The chemical problem at this site on bacterial dihydrofolate reductase was how to cover a largely helical surface where acidic side chains lie among basic ones and a few aliphatic groups. A binder would have to make up for the water it displaced from those charges while fitting against the nonpolar parts between them. All structures and binding effects described here came from computation, and none was measured.

Target sequence: MPPPADLEPALALIVAVAENGVIGADNRMPWRLSTDLKRFKAVTWGKPVIMGRKTFQSIGQALPGRTNIIITRDKNFTADNVIVVDSIDQAISEAETAARQTNVSEIIVAGGAEIYRQTIDLADRLYMTTVHATPVGDALFPAIIESEWKTILTDRLRSSDRDSAATTYRVLDRLDGDE

Starting binder sequence: MSENLTFEEAIERRNAAFVEAFEAAFARYEAKLREALTEEEMEELRRVGQKHAASLLPFFKQLRKRPEMTPEQIRSLALRVAASLEAGERGEDY

The predicted pose of the binder on its target:
């Protein structure tokens, strides 16, 4: 049974991105942000989360309390407590199914770069942490057109002694023509 | 019983349901799309949507939610989404 179109959950991206667009280097995040990790958990808890194999392996295990959907074409890939799919299309299909089964109104894309690139133009919301640094890195978040987005929350965070840099957290909703 | 589908059969049925929904949405918005796209671009969008139906349904959600989009904006979005999905097919493993 196809899901009714008017019951589709929102598609959101969650990302920590440097001022120069870098989100990773050599399959790693180039920063440590303890406050951002707590926010990541709070935002994603109970929601389906889509990520690539490389992002999953960087995390190391399935995220507790969330339906984990991992995209890979590696037929030998396995992991406990995840759903494995081989395309963005199947990932969105699985995430919509999980959201409906659990009465959740949002599905989350948590990276990496290729998956952000494929989903950014479809996204309804961005949960964006800007890291105030310009590290060297080869993984980039796609550019956004700021005039297409409305910032509905901004929170500047000072560095802690465990954080690599100060951050600015924003929640952005894609502008709706009727609003 | 129909509930004893193989894994492959269950996936095929879900994929077909998404393709059916895509075709219905494509037909519903055909006139608006033809104002924005050439015949070749229309055929490309349809081909991509038949292959990536679950991903293309959010494109129609954007058309519904943003009725003020100009033909140029609709074309830009349609071509970017189609190109991104096709590039992902040719890209390396995630």

The starting design, a 94-residue minibinder, met the target mainly through its first, third and fourth helices and its C-terminal tail. Each mutant was made from the best design so far, called the parent sequence, and compared with it.

Asn15Gln weakened predicted binding. In the binder's first helix, Asn15 had hydrogen-bonded to the target's Gln90, and the mutant could not be placed on the target reliably. Glutamine keeps the amide but adds a methylene, so the extra reach may have spoiled the geometry. The change was dropped.

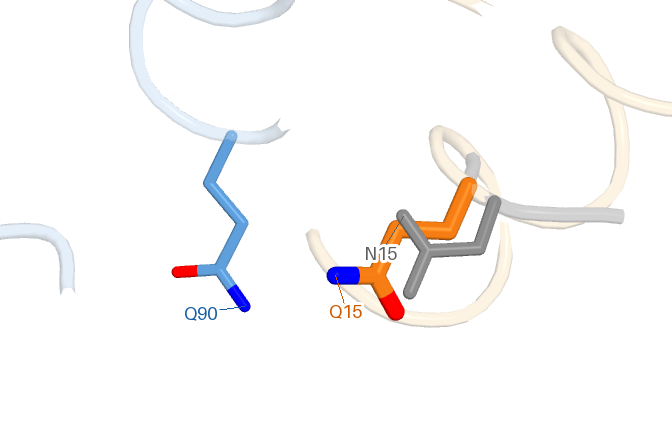
Asn15Gln near target Gln90, with the old side chain in gray, the new one in orange and the target in blue. These views use one predicted model apiece and draw its polar contacts as dashes; the text counts only contacts that most of the models share.

Arg66Asn came out behind in the prediction and was discarded. Arg66, in a binder loop, had sat close to the like charge of target Arg174. Removing that repulsion might have seemed helpful, but the mutant had no dependable binding mode, and the contacts did not explain why.

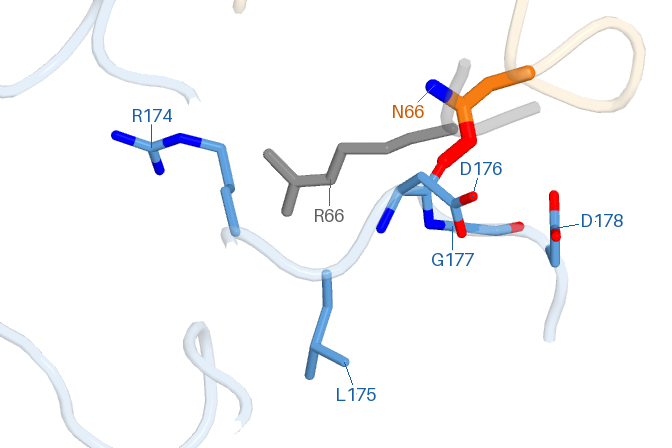
Arg66Asn beside the target stretch from Arg174 to Asp178.

With Ser55Glu, predicted affinity decreased. Ser55, in the binder's third helix, had hydrogen-bonded to target Asp89 through both its backbone and its hydroxyl. The mutant's placement was uncertain, but a larger, negatively charged side chain would probably have crowded and repelled that aspartate. Serine stayed.

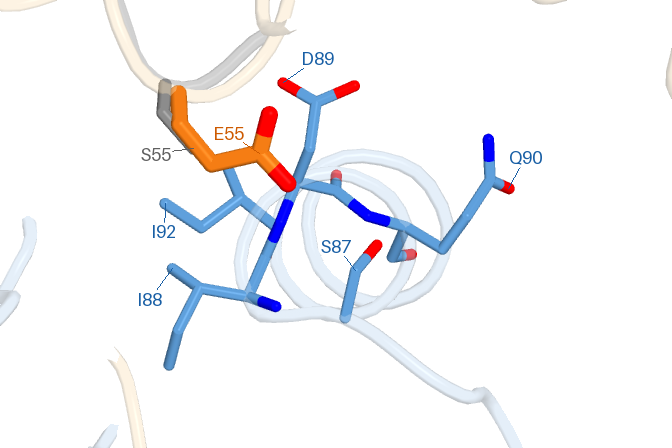
Ser55Glu overlaid on the parent's pose, with target Ile88, Asp89, Gln90 and Ile92.

Predicted binding was weaker for Val81Pro. Val81 had rested against target Leu122 from the binder's fourth helix, and the model found no convincing complex after the change. Proline lacks the amide hydrogen that a helix needs, so it may have distorted the helix as well as this nonpolar contact. The starting design remained the parent sequence.

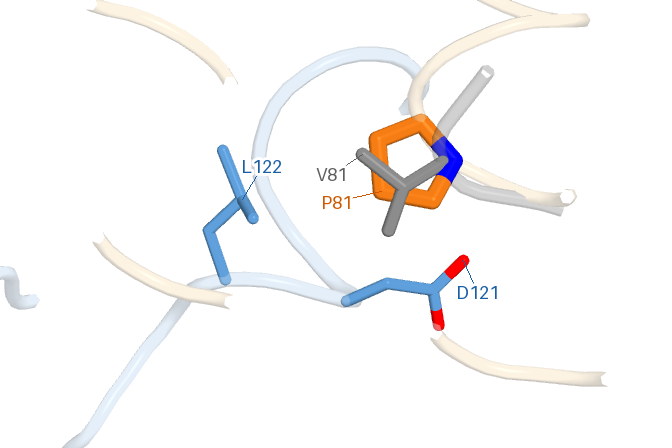
Val81Pro overlaid on the parent's pose, with target Asp121 and Leu122.

Gln62Arg made predicted binding much stronger and gave a new parent sequence. From the third helix, glutamine had hydrogen-bonded to target Asp124. Arginine instead bonded to the backbone of Leu122 and lay against Arg174, despite their shared charge. Its length and hydrogen-bond donors plausibly suited a region rich in carbonyls and carboxylates. Elsewhere, binder Arg14 gained contacts with target Gln90 and Glu94, and binder Glu92 a backbone bond to Arg73. Binder Arg66 moved away from Arg174, while Lys65 and Tyr94 lost bonds to target Gly177 and Gln118, respectively.

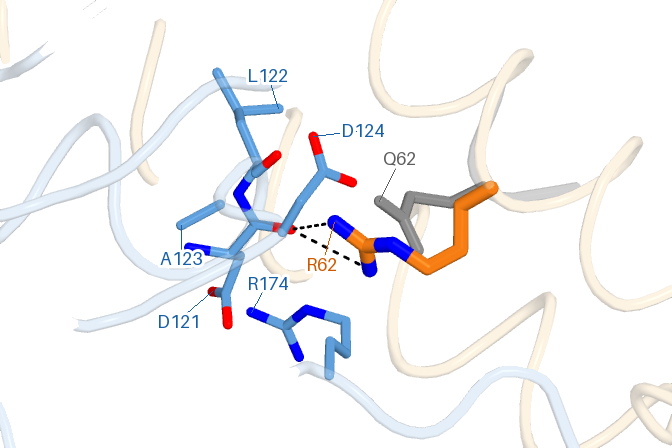
Gln62Arg with target Asp121, Leu122, Ala123, Asp124 and Arg174.

Arg14Glu fell far behind in the prediction and was rejected. This first-helix arginine had hydrogen-bonded to target Gln90 and Ser93 and formed a salt bridge with Glu94. No trustworthy complex emerged for the mutant, most likely because reversing the charge turned attraction to Glu94 into repulsion and removed the hydrogen-bond donors.

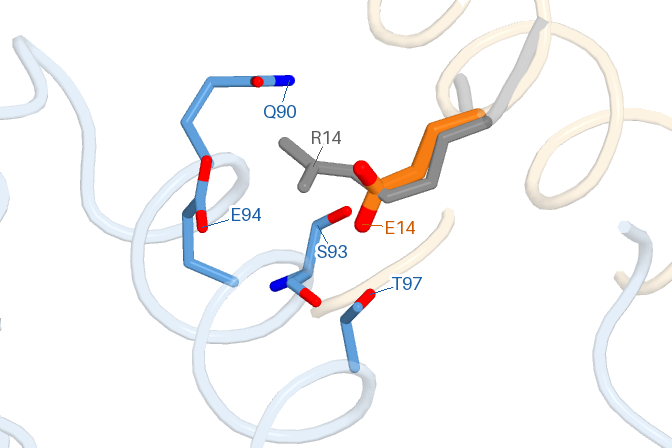
Arg14Glu overlaid on the parent's pose, with target Gln90, Ser93, Glu94 and Thr97.

Ser84Ala left predicted affinity essentially unchanged and was not adopted. In the binder's fourth helix, serine had only grazed target Arg117, Gln118 and Asp121, and alanine still brushed the first two. The hydroxyl appeared to contribute little.

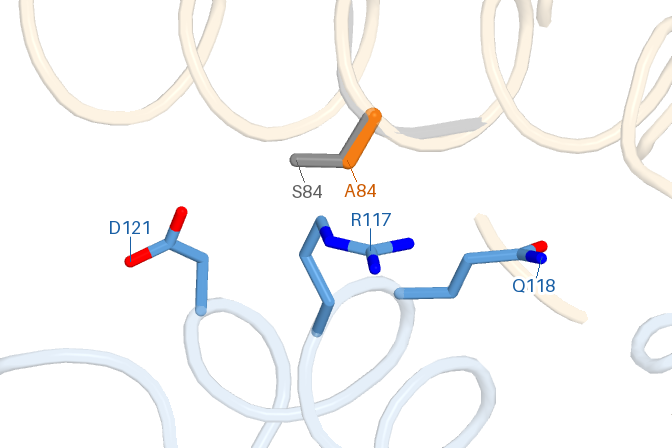
Ser84Ala with target Arg117, Gln118 and Asp121.

For Phe18Leu, predicted affinity decreased, so phenylalanine was retained. Its ring had extended from the first helix to target Pro3, Ser93 and Glu96, whereas leucine made no lasting contact, probably for lack of reach. Binder Asn15 also lost its bond to target Gln90, and Ala53 its backbone bond to Asp89. A new bond from binder Ser84 to the target's Arg117 backbone evidently did not compensate.

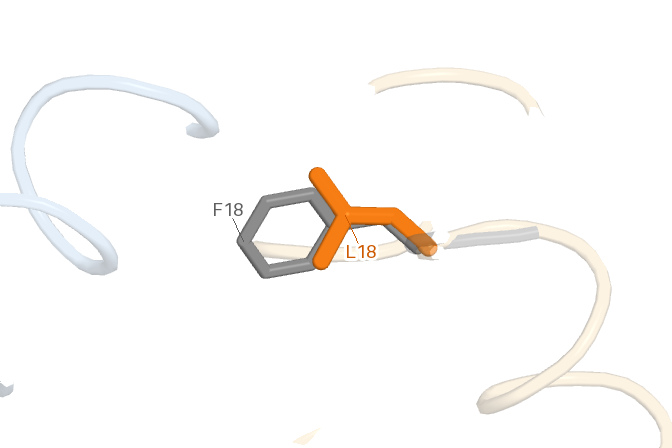
Phe18Leu with the parent overlaid on the mutant's pose and no target residue near enough to draw.

Pro58Leu came out ahead in the prediction and was carried forward. Proline, in the binder's third helix, had touched target Leu122, and leucine kept that contact while also reaching Ile92. It probably covered more of this hydrophobic patch, and restoring a backbone amide hydrogen may have steadied the helix. In the tail, binder Tyr94 regained its hydrogen bond to target Gln118.

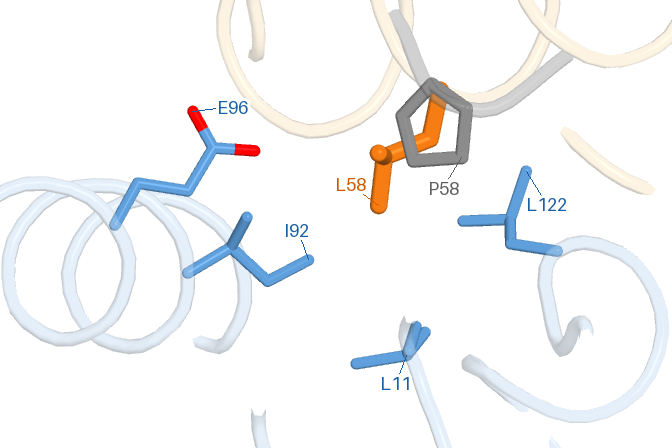
Pro58Leu with target Leu11, Ile92, Glu96 and Leu122.

Predicted binding was much weaker for Leu58Ile + Phe59Glu, and neither change was kept. Binder Leu58 had spanned target Ile92 and Leu122, while Phe59 had only skimmed Leu122. The mutant could not be docked with any certainty. Isoleucine's branching near the backbone may have fitted poorly, or glutamate may have been costly beside a hydrophobic patch, but the two effects could not be separated.

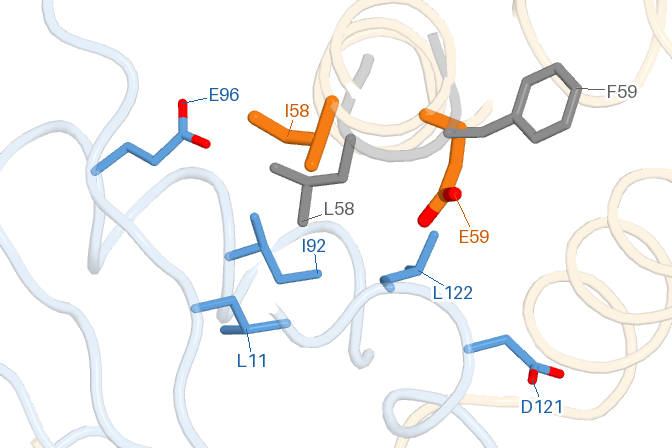
Leu58Ile + Phe59Glu overlaid on the parent's pose, with target Leu11, Ile92, Glu96, Asp121 and Leu122.

Arg62Asn sharply decreased predicted affinity. In the current parent sequence, Arg62 had formed salt bridges with target Asp124 and Asp176, bonded to the Ala123 backbone and leaned on Arg174. With asparagine, the binder sat differently on the target, and the new side chain bonded to the backbone of Glu8. Both neutral amides at this position had now trailed arginine, suggesting that length and positive charge mattered. Arginine stayed.

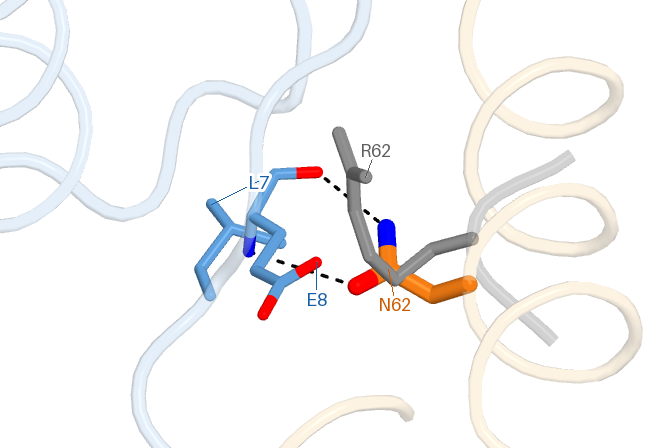
Arg62Asn with the parent overlaid on the mutant's pose, near target Leu7 and Glu8.

Leu77Ile made no real difference to predicted binding and was set aside. Leucine in the fourth helix had packed against target Asp121, whereas isoleucine made only glancing contact with Asp121 and Asp176. Binder Lys61 and Arg62 gained hydrogen bonds to the target backbone at Glu8 and Asp121, respectively, perhaps offsetting the looser fit.

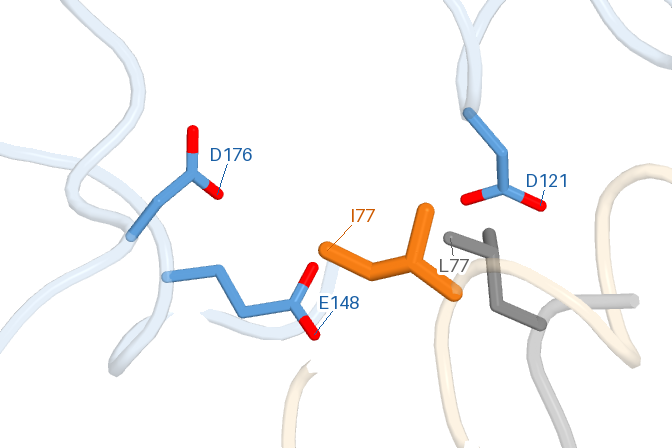
Leu77Ile with target Asp121, Glu148 and Asp176.

Ser84Ala, tried again now that the parent sequence carried Leu58, increased predicted affinity and was kept. Both serine and alanine lay at the fringe of target Arg117 and Gln118, and binder Tyr94 lost its packing against target Ile88, so the contacts did not account for the gain. Alanine favors helices more than serine does, but its earlier neutral result suggested that any benefit depended on context.

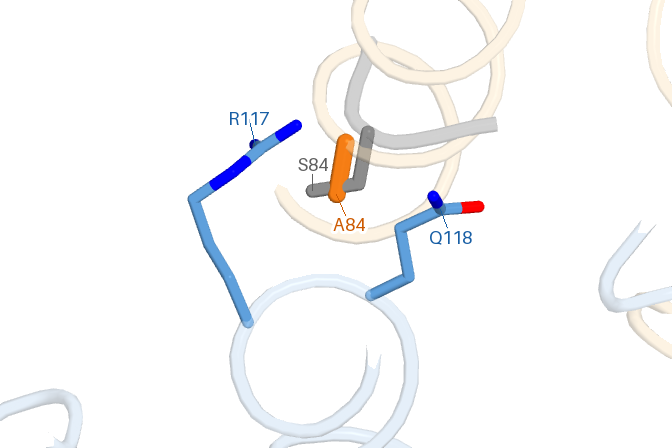
Ser84Ala in the Leu58 background, with target Arg117 and Gln118.

Phe18Lys + Ser55Ala strengthened predicted binding and became the parent sequence. Binder Phe18 had packed against target Ser93, and lysine formed a salt bridge with Glu96, engaging the target where leucine had not. Ala55 gave up the hydroxyl bond to target Asp89 but kept the backbone bond, which suggested that the earlier glutamate had suffered from its charge or bulk. Binder Arg14 lost its bond to Gln90 and its packing on Ser93 and Glu94. The new salt bridge was a plausible source of the gain, although neither change was tested alone.

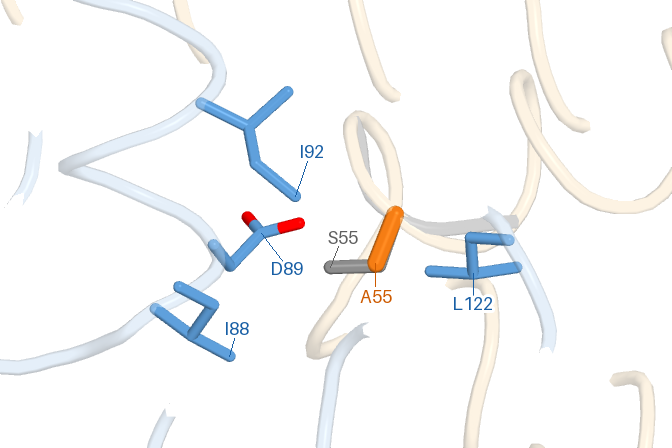
Ser55Ala with target Ile88, Asp89, Ile92 and Leu122.

Ile11Arg + Ala31Pro + His52Phe + Ala53Pro came out ahead in the prediction, and all four changes were retained. In the first helix, Ile11 had scarcely reached target Gln90 and Glu94, whereas arginine formed a salt bridge with Glu94 and bonded to the Val84 backbone. Binder position 31 had no persistent target contact before or after. Phe52, in the loop before the third helix, packed against target Asp89 as histidine had. Pro53 replaced alanine's backbone bond to Asp89 with packing, at the start of the helix where proline is usually well tolerated. Binder Tyr94 lost its packing against target Arg73. Arg11 offered the clearest chemical rationale, but no single change could be credited.

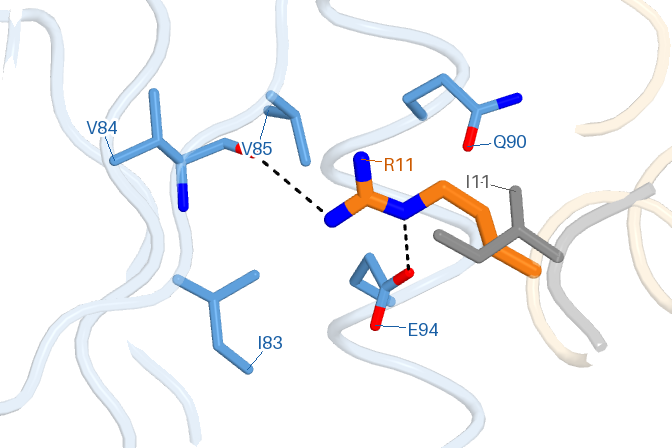
Ile11Arg with target Ile83, Val84, Val85, Gln90 and Glu94.

This mutant was the best design overall, with a confidently modelled interface and far stronger predicted binding than the starting design.

Final binder sequence: MSENLTFEEARERRNAAKVEAFEAAFARYEPKLREALTEEEMEELRRVGQKFPAALLLFFKRLRKRPEMTPEQIRSLALRVAAALEAGERGEDY

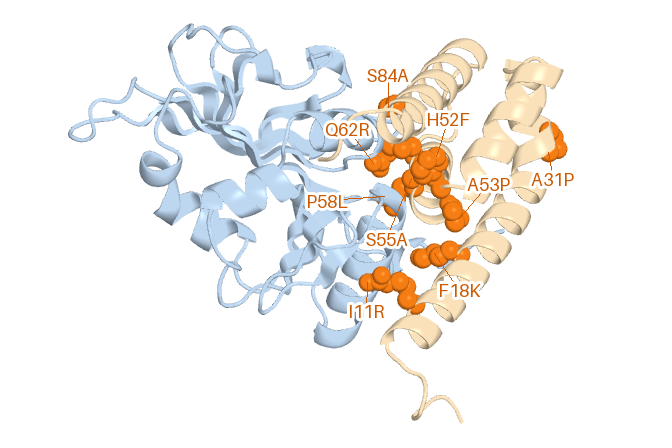
The whole final complex, with the target in pale blue, the binder in pale orange and the side chains that differ from the start as orange spheres.

Taken together, the predictions favored long, positively charged side chains facing the target's acids. The best supported were binder Arg62, near Asp124 and Asp176, and Arg14, at Glu94. Arg11 at Glu94 and Lys18 at Glu96 fitted the pattern, although both arrived with other changes. The target's Ile92 and Leu122 patch was best served by leucine at binder position 58, with Val81 also against Leu122. The models preferred a short amide at position 15 for target Gln90, and small, uncharged residues at 55 and 84, with the backbone of binder residues 54 and 55 bonding to Asp89. Other anchors in the final model went untested: binder Lys61 and Arg80 paired with target Asp124 and Asp121, while in the tail Asp93 paired with Arg53 and Tyr94 packed against Ile71, Glu114 and Ile115.

The predictions argued against acids facing target Asp89 or Glu94, proline at binder position 81, leucine at 18, asparagine at 62 or 66, and isoleucine at 58 combined with glutamate at 59. They did not penalize every like-charge neighbor, since the favored Arg62 lay against target Arg174 while reaching the aspartates around it.